Sequence changes in an antibody Fv modelled against ribosomal protein uL23

The target is the large ribosomal subunit protein uL23 from a member of the Microgenomates group.

Target sequence: MKHVVFKPRISEKSLDLASTGWYTFVVGNNARKEEITKAVNDLYGVTVTDVRTANVVGKERRVGKNRKVLRKSDWKKAFVRLSKGQKIDAFEVTSEGEKKT

Starting antibody Fv, heavy and light chains, each numbered sequentially from its first residue: VH: EVQLVESGPSLVKPSQTLSLTCSVTGDSVKSSLWNWIRKFPGNKLEFMGYILPKGYIIYKPSLKSRISITRDTSKNQYFLQLNSVTAEDTATYYCARYTQNEDEYEEYMDYWGQGTSVTVSS VL: DIQMTQTTSSLSASLGDGITISCRASQDILSFVNWYQQKPDGTVKLLIYYLNDLQSGVPSRFSGSGSGTDYSLTISNLEQEDIATYFCQQYVYTPLTFGGGTKLEIK

A model of the two together, with the target as the first chain:
Amino acid sequence: MKHVVFKPRISEKSLDLASTGWYTFVVGNNARKEEITKAVNDLYGVTVTDVRTANVVGKERRVGKNRKVLRKSDWKKAFVRLSKGQKIDAFEVTSEGEKKT
Amino acid sequence: EVQLVESGPSLVKPSQTLSLTCSVTGDSVKSSLWNWIRKFPGNKLEFMGYILPKGYIIYKPSLKSRISITRDTSKNQYFLQLNSVTAEDTATYYCARYTQNEDEYEEYMDYWGQGTSVTVSS
Amino acid sequence: DIQMTQTTSSLSASLGDGITISCRASQDILSFVNWYQQKPDGTVKLLIYYLNDLQSGVPSRFSGSGSGTDYSLTISNLEQEDIATYFCQQYVYTPLTFGGGTKLEIK
């Protein structure tokens, strides 16, 4: 089976987005929105209501003395919105109880 | 220059709690991401978890039930607690700064401590 | 968890040689690979990030390459200071995972 969704993308930015109902994933570079919807629905038992994607062209690689340009692997980021009241547990994080002085 | 130094006991008895401190100079514990990583005998490295600037904490799922990462920003230190240790937790423990570059999706551990060897034995 | 495999655990070479250290991921990691060096004294340094970008202060005789599941670290013109253990690491899957390391010795 084709690997459509690799995993949740966890960063401070993506955790902040999760608080607004948008969940960030690394997805296959050829993944279509319909495939992402199905994969997330199946993987997390949720109902996806919106998908937005961003293609990221692999960065150039610096090789040899002539600085020949070779492109790194392309990849894709997906932003997924869920039905009201649904969450994805992978984005539920522990918050530190910071000491107060 | 960023420097990290691990400290704590070198021997811990089974079922006890392992507690380690990472002391940081050259950067603020509040403003960067800070990892704990361990190396088992046989050179196997294992990511354990990290704390983010806003205080979010990400743990390796298999450790989540017994690990705690905290920080004290006034002392510029962060800490590891690992509960209910067994001989399988014998390892060298490292603290490391984690860098995430938003624009280019670059993520790496650019500064590491020297590591502290911890043995779990009765 | 994604497995990162360095099939060669130990390797020996002469000064001035070139060597290649292989690293294979159990799934496509989209060039999201870093390489670390651990010297015999225990010091760990980042060498290469994001497939083939050299960290500041790393000699140009180090290079990274690969795609998909197969990645390599190449060290040309080996020097005595290159005695170390080398680890690959992926950062596209949670949790972060490392290769088992390749120990380099100079004859």

None of the antibodies described here has been made or tested in a laboratory; the structures and the effects on binding are all computed predictions.

The first step makes the heavy-chain change D103E, in the middle of CDR-H3. In the starting design, D103 makes no lasting contact with the target, although its acidic neighbours E104 and E107 form salt bridges with target K59 and R9. D103E vs. the starting design (binding): predicted advantage to D103E, which becomes the best design so far. E103 still makes no lasting contact of its own. The gains are nearby: heavy-chain E102 hydrogen-bonds to target S11, heavy-chain Y105 hydrogen-bonds to target K77, and light-chain S31 now rests against target K72. The change keeps the negative charge and lengthens the side chain by one carbon, so any benefit probably comes indirectly, through the rest of the loop.

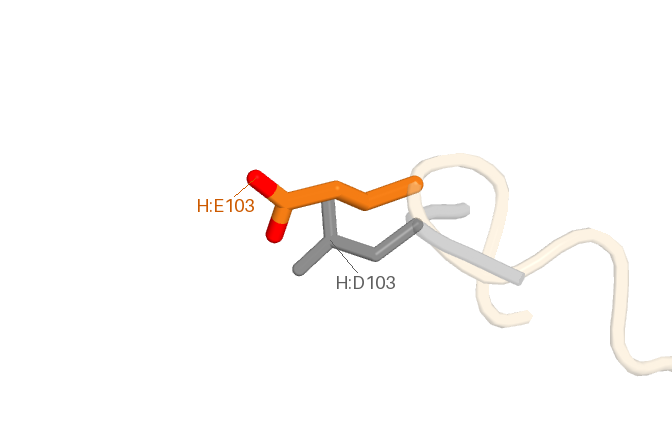
Close-up of heavy-chain D103E, with the old side chain in gray and the new one in orange; target residues would appear in blue, but none is close enough to be drawn. Only one of the repeated predictions is pictured each time, with dashes for its possible hydrogen bonds; the description keeps to bonds found in a majority of the models.

The next step turns to the light chain with L51F, in CDR-L2. L51 lies against the side chain of target K72. When L51F is modelled, the complex with the target is predicted to be unaffected, and the best design so far stays in place. F51 loses the contact with K72 and finds no lasting replacement, while the binder shifts on the target. The shift brings heavy-chain Y56 against target D16, heavy-chain Y59 against target T94, and heavy-chain E107 into a salt bridge with target K7. It also costs the salt bridge between heavy-chain E104 and target K59, the hydrogen bond from heavy-chain Y105 to target K77, and the contact of heavy-chain Q100 with target S11. These gains and losses may roughly cancel.

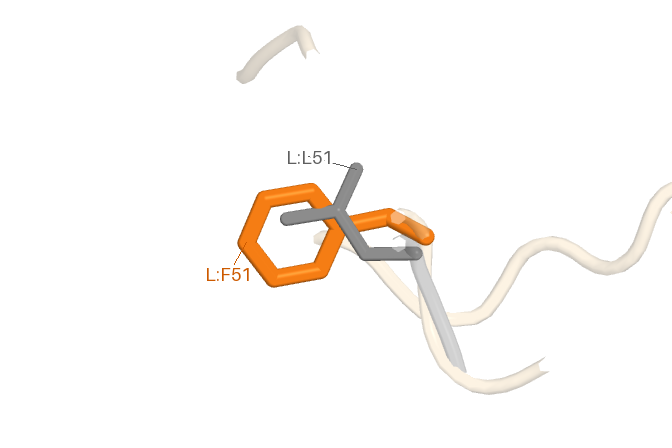
Close-up of light-chain L51F, with the old binder laid onto the new pose; no target residue is close enough to be drawn.

Light-chain Y50F, also in CDR-L2, removes a single hydroxyl group. Y50 packs against target K72, and its backbone hydrogen-bonds to the same lysine. Carrying Y50F, the complex with the target is predicted to be less stable than the best design so far, so the change is not kept. F50 still packs against K72, but the backbone hydrogen bond is gone and the binder shifts. Light-chain S31 loses its contact with K72 and its hydrogen bonds to both the side chain and the backbone of target S73; light-chain Y93 gains one hydrogen bond, to the backbone of target F6. The likeliest reason for the decline is this net loss of polar contacts.

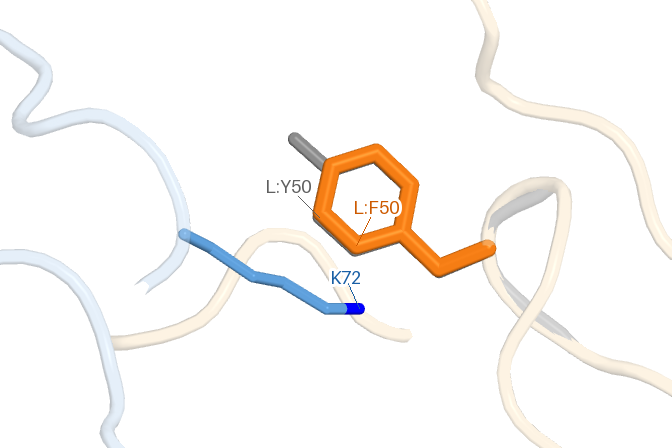
Close-up of light-chain Y50F, with the old binder laid onto the new pose and target K72 drawn.

The next change, P53Q, is in heavy-chain CDR-H2, where P53 packs against target E12, an acidic residue on a helix. Applied to this binder, P53Q is predicted to be neutral for binding the target, and the best design so far is unchanged. Q53 gives up the packing, and its backbone now hydrogen-bonds to E12. Elsewhere, light-chain Y93 comes to rest against target V5, while light-chain L30 loses its contact with target F6. One contact with E12 has replaced another, which may be why little changes overall.

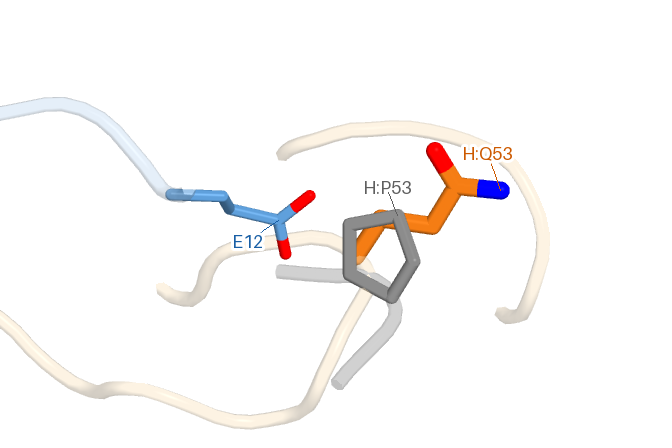
Close-up of heavy-chain P53Q, with target E12 drawn.

Heavy-chain I58T lies further along CDR-H2. I58 packs against target I10 and V93, a small hydrophobic patch. Affinity for the target after I58T: predicted to be reduced, and I58 is retained. T58 only grazes I10 and V93. Heavy-chain Y105 also loses its contact with target V56, and light-chain Y93 its contact with target K7. Threonine places a polar hydroxyl where the target offers hydrophobic side chains, and that mismatch is the probable cause.

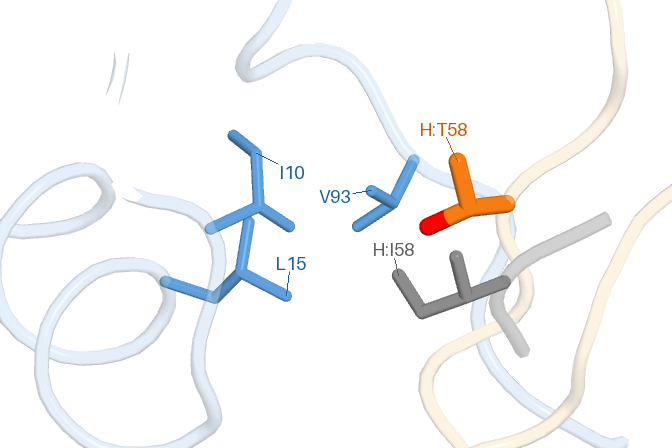
Close-up of heavy-chain I58T, with target I10, L15 and V93 drawn.

Its neighbour is changed next, with heavy-chain I57T. I57 packs against target T94, on a strand, and the two residues also share a backbone-to-backbone hydrogen bond. I57T vs. the best design so far (binding): predicted advantage to the best design so far, which keeps I57. The side chain of T57 hydrogen-bonds to T94, but the packing and the backbone pairing both disappear. Heavy-chain I58 loses its contact with target V93, and heavy-chain Y105 its hydrogen bond to target K77. New contacts to target K99, from the backbone of heavy-chain R71 and the side chain of heavy-chain F79, do not appear to compensate. The loss of hydrophobic packing is a plausible reason.

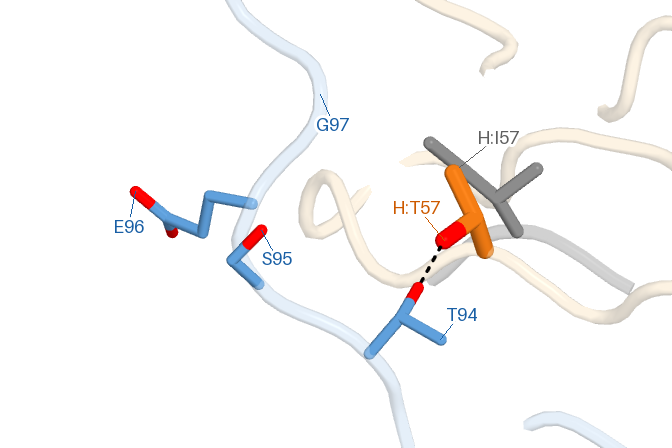
Close-up of heavy-chain I57T, with target T94, S95, E96 and G97 drawn.

Heavy-chain G55H puts a large side chain where CDR-H2 has none. G55 meets the target only through its backbone, in a backbone-to-backbone hydrogen bond with target E96. When G55H is modelled, the complex with the target is predicted to be destabilized, and G55 stays in the best design so far. H55 keeps the bond with E96 and adds packing against target S95, and no other contact is lost. The contacts therefore do not explain this result.

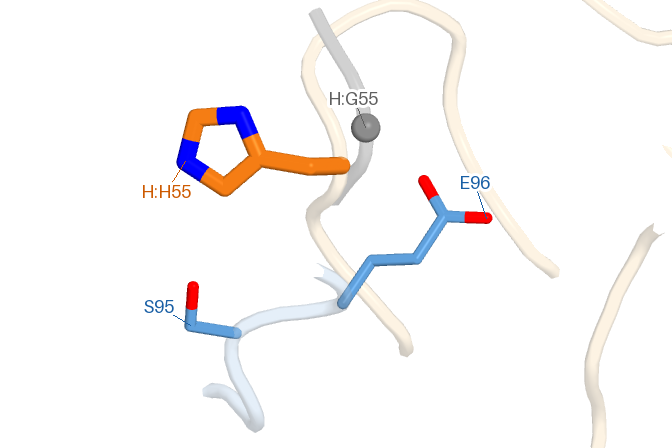
Close-up of heavy-chain G55H, with target S95 and E96 drawn.

Heavy-chain P53I returns to the proline that packs against target E12, this time with a hydrophobic replacement. Carrying P53I, the complex with the target is predicted to be as stable as the best design so far, which is not replaced. I53 loses the side-chain packing, and its backbone hydrogen-bonds to E12, just as with Q53. Heavy-chain Y56 also gives up its contact with E12. The same exchange of contacts accompanies a polar and a hydrophobic side chain, so the character of residue 53 seems to matter little here.

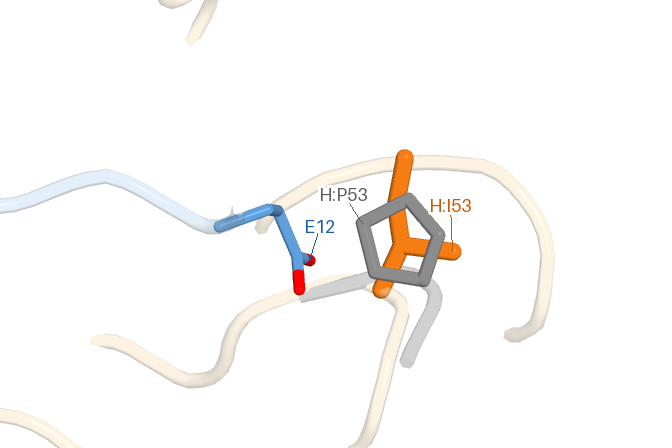
Close-up of heavy-chain P53I, with target E12 drawn.

The next step is light-chain T94D, in CDR-L3. T94 makes only glancing contact with target K7 and I10. Applied to this binder, T94D is predicted to be detrimental to binding the target, and T94 remains. D94 does not form a salt bridge with K7; it loses that contact and merely brushes I10. Heavy-chain E106 gains a salt bridge with target K59, but heavy-chain Q100 loses its contact with target S11, and light-chain S31 loses both its contact with target K72 and its hydrogen bond to the backbone of target S73. A negative charge beside a hydrophobic isoleucine, with no partner to balance it, probably carries a cost.

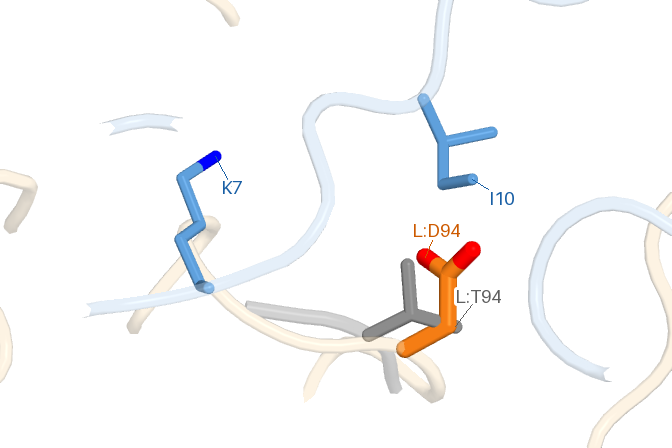
Close-up of light-chain T94D, with target K7 and I10 drawn.

Heavy-chain Q100S shortens a side chain near the start of CDR-H3. Q100 packs against target S11, in a loop. Affinity for the target after Q100S: predicted to be reduced, and Q100 is kept. S100 makes no lasting contact with the target, and heavy-chain Y105 loses its hydrogen bond to target K77. Serine is probably too short to replace the contact that glutamine makes.

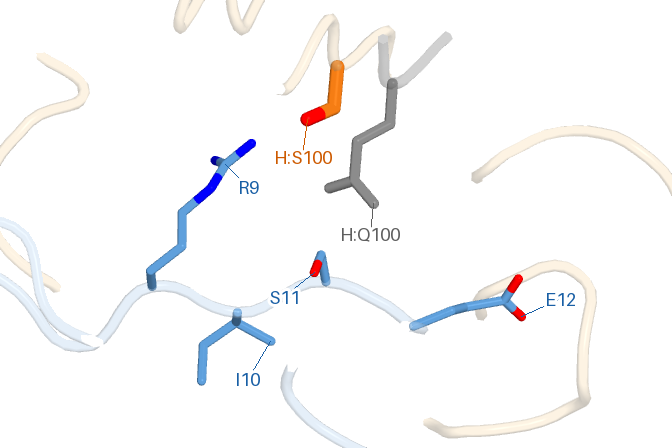
Close-up of heavy-chain Q100S, with target R9, I10, S11 and E12 drawn.

Heavy-chain I58V revisits the residue that packs against target I10 and V93, now with a smaller side chain that is still hydrophobic. I58V vs. the best design so far (binding): a predicted tie, so I58 stays. V58 touches I10 and V93 only lightly, much as T58 does, and heavy-chain P53 loses its packing against target E12. Valine and threonine are similar in size, yet only threonine is predicted to weaken binding. This suggests that polarity, more than the loss of bulk, is what this site resists.

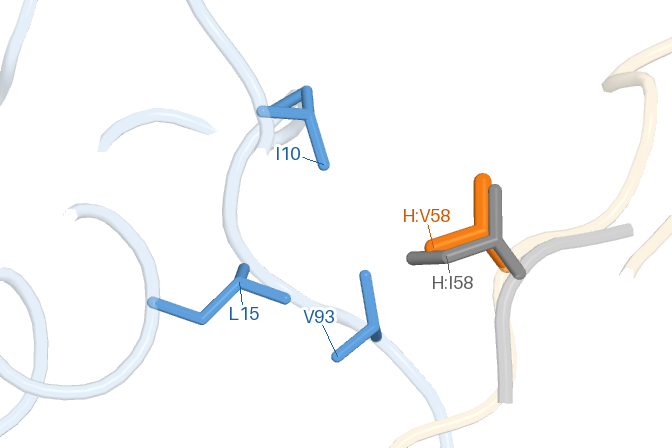
Close-up of heavy-chain I58V, with target I10, L15 and V93 drawn.

Light-chain L30F places an aromatic ring in CDR-L1. L30 packs against target F6 and W75, both on strands. When L30F is modelled, the complex with the target is predicted to be stabilized, and the change is carried forward in a new best design so far. F30 keeps its contact with F6, leaves W75 and reaches target H3, as the binder shifts. Heavy-chain Y56 now meets target D16, heavy-chain Y59 meets target T94, and heavy-chain E107 forms a salt bridge with target K7. Against this, heavy-chain E102 loses a salt bridge with target R9, and heavy-chain Y105 loses its contacts with target V56 and K77. The same three gains came with L51F, which was predicted to be only neutral, so the aromatic contact of F30 with F6 and H3 is a likelier source of the benefit.

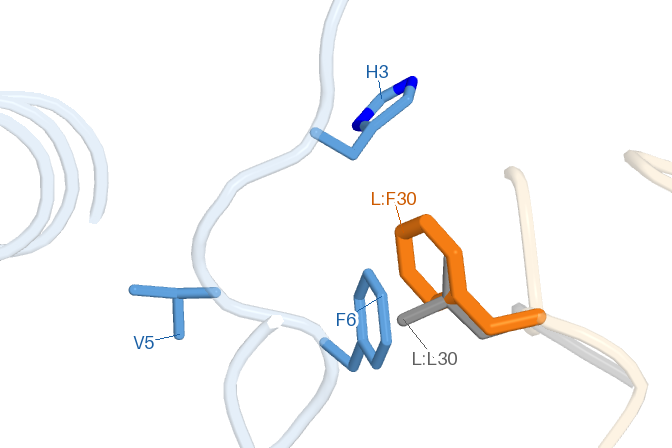
Close-up of light-chain L30F, with the old binder laid onto the new pose and target H3, V5 and F6 drawn.

Heavy-chain Y105L follows, near the middle of CDR-H3. In the shifted pose, Y105 packs against target W75 and no longer has a hydrogen bond to target K77. Carrying Y105L, the complex with the target is predicted to be more stable than the best design so far, and L105 is carried forward. L105 keeps the contact with W75 and adds one with target V26, while heavy-chain E102 gains a hydrogen bond to the backbone of target K13. A purely hydrophobic side chain probably suits V26 and W75 better than tyrosine, whose hydroxyl had lost its partner on the target.

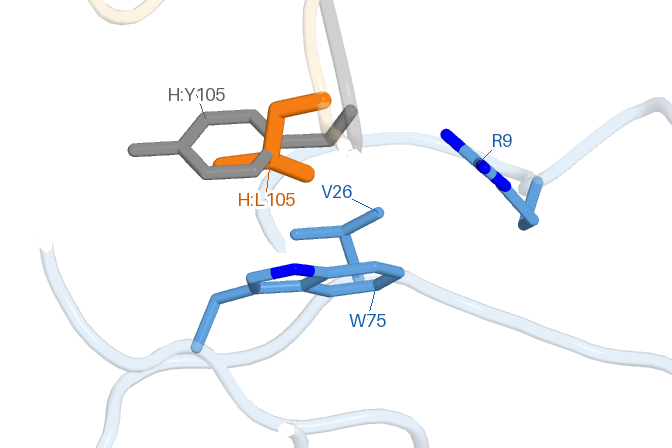
Close-up of heavy-chain Y105L, with target R9, V26 and W75 drawn.

Heavy-chain E102Q removes a negative charge from CDR-H3. E102 is well connected: its backbone hydrogen-bonds to target R9, and its side chain hydrogen-bonds to target S11 and to the backbone of target K13, against which it also packs. Applied to this binder, E102Q is predicted to be neutral for binding the target, and E102 is retained. Q102 keeps only a light touch on K13. Heavy-chain E103 loses its packing and salt bridge with target K59, and heavy-chain E107 its salt bridge with R9; the one gain is a salt bridge between light-chain D53 and target K72. With so many losses, a decline might have been expected, and the contacts do not explain the predicted tie.

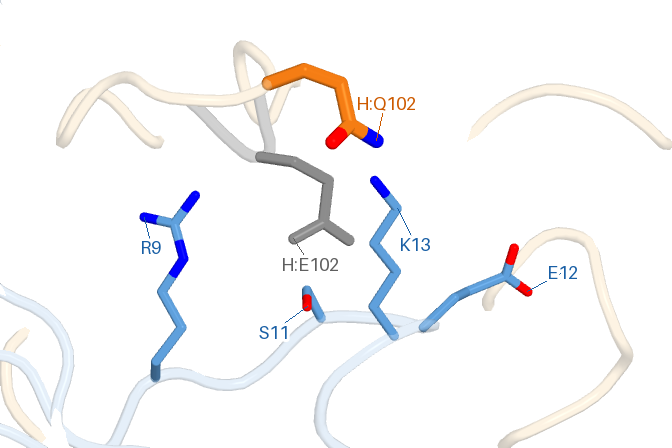
Close-up of heavy-chain E102Q, with target R9, S11, E12 and K13 drawn.

Heavy-chain N101M changes the residue just before it. N101 meets the target through its backbone, which hydrogen-bonds to target R9. Affinity for the target after N101M: predicted to be unchanged, and N101 stays. The backbone of M101 makes the same hydrogen bond, and the only loss is the contact of light-chain Y93 with target A90. Neither side chain has a lasting contact of its own, which may be why the exchange matters so little.

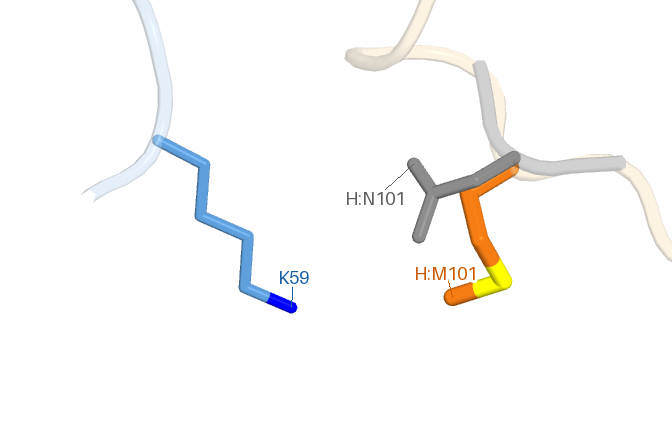
Close-up of heavy-chain N101M, with target K59 drawn.

Heavy-chain K54N removes a positive charge from CDR-H2. K54 packs against target E12, hydrogen-bonds to it through its backbone, and forms a salt bridge with target D16. K54N vs. the best design so far (binding): a predicted tie, and K54 is kept. N54 retains both contacts with E12 but loses the salt bridge. Heavy-chain L52 now packs against target S11, and heavy-chain E102 exchanges its hydrogen bond to the backbone of target K13 for a salt bridge with target K77. Light-chain Y93 also leaves target A90. The new salt bridge may offset the lost one.

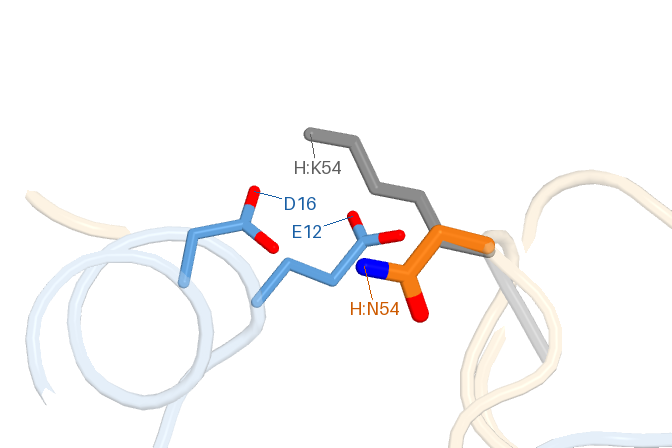
Close-up of heavy-chain K54N, with target E12 and D16 drawn.

Heavy-chain G55F returns to the glycine whose backbone pairs with target E96, adding a large aromatic side chain. When G55F is modelled, the complex with the target is predicted to be unaffected, and G55 remains. F55 keeps the backbone pairing but has no lasting side-chain contact. Heavy-chain Y56 gains a hydrogen bond to the backbone of target D16 and heavy-chain I57 packs against E96, while heavy-chain K54 loses its packing against target E12. Since phenylalanine is tolerated, bulk alone cannot account for the predicted harm from histidine.

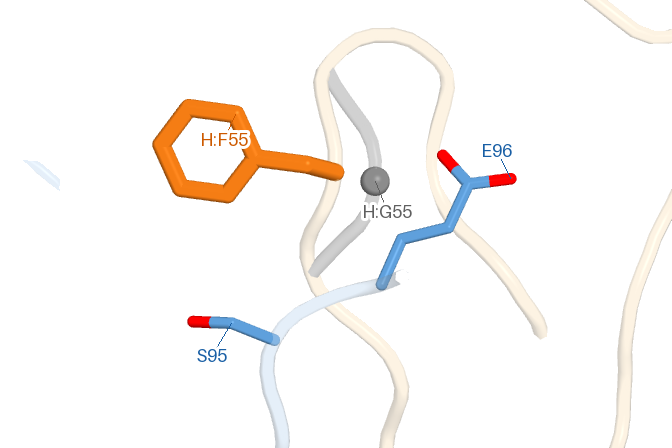
Close-up of heavy-chain G55F, with target S95 and E96 drawn.

The overall best design carries three changes from the start: heavy-chain D103E, light-chain L30F and heavy-chain Y105L. Together they are predicted to bind far better than the starting design.

Best design, heavy and light chains: VH: EVQLVESGPSLVKPSQTLSLTCSVTGDSVKSSLWNWIRKFPGNKLEFMGYILPKGYIIYKPSLKSRISITRDTSKNQYFLQLNSVTAEDTATYYCARYTQNEEELEEYMDYWGQGTSVTVSS VL: DIQMTQTTSSLSASLGDGITISCRASQDIFSFVNWYQQKPDGTVKLLIYYLNDLQSGVPSRFSGSGSGTDYSLTISNLEQEDIATYFCQQYVYTPLTFGGGTKLEIK

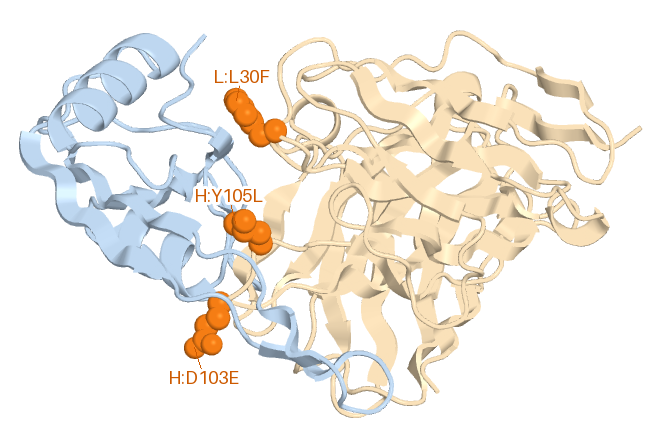
The whole complex of the best design, with the target in pale blue, the binder in pale orange, and the side chains that differ from the start shown as orange spheres.

For this target, the predictions favor a binder that matches two kinds of surface. The first is hydrophobic. Heavy-chain position 58 wants an aliphatic side chain near I10 and V93: isoleucine and valine tie, while threonine is worse. Position 57 also favors isoleucine over threonine, with packing and backbone pairing at T94. Leucine is favored over tyrosine at heavy-chain 105, against V26 and W75, and phenylalanine over leucine at light-chain 30, against H3 and F6.

The second surface is charged. In the best design, the glutamates of CDR-H3 at 103, 104, 106 and 107 form salt bridges with K59, K72, K7 and R9, while heavy-chain K54, K64 and R71 pair with the acidic D16, E92 and E96. Glutamate is favored over aspartate at 103, though the reason is uncertain because its salt bridge with K59 was absent when the change was first made. Single charges can also be expendable: E102Q and K54N are both predicted to be neutral.

Some positions are tolerant. Proline, glutamine and isoleucine perform alike at heavy-chain 53, asparagine and methionine at 101, and leucine and phenylalanine at light-chain 51. Heavy-chain 55 accepts glycine or phenylalanine but not histidine, for reasons the contacts leave open.

The predictions advise against a polar residue at heavy-chain 57 or 58, a shortened side chain at heavy-chain 100, an unpaired negative charge at light-chain 94, and the loss of the tyrosine hydroxyl at light-chain 50. A new contact is not enough by itself: H55 gained one and was still predicted to bind less well.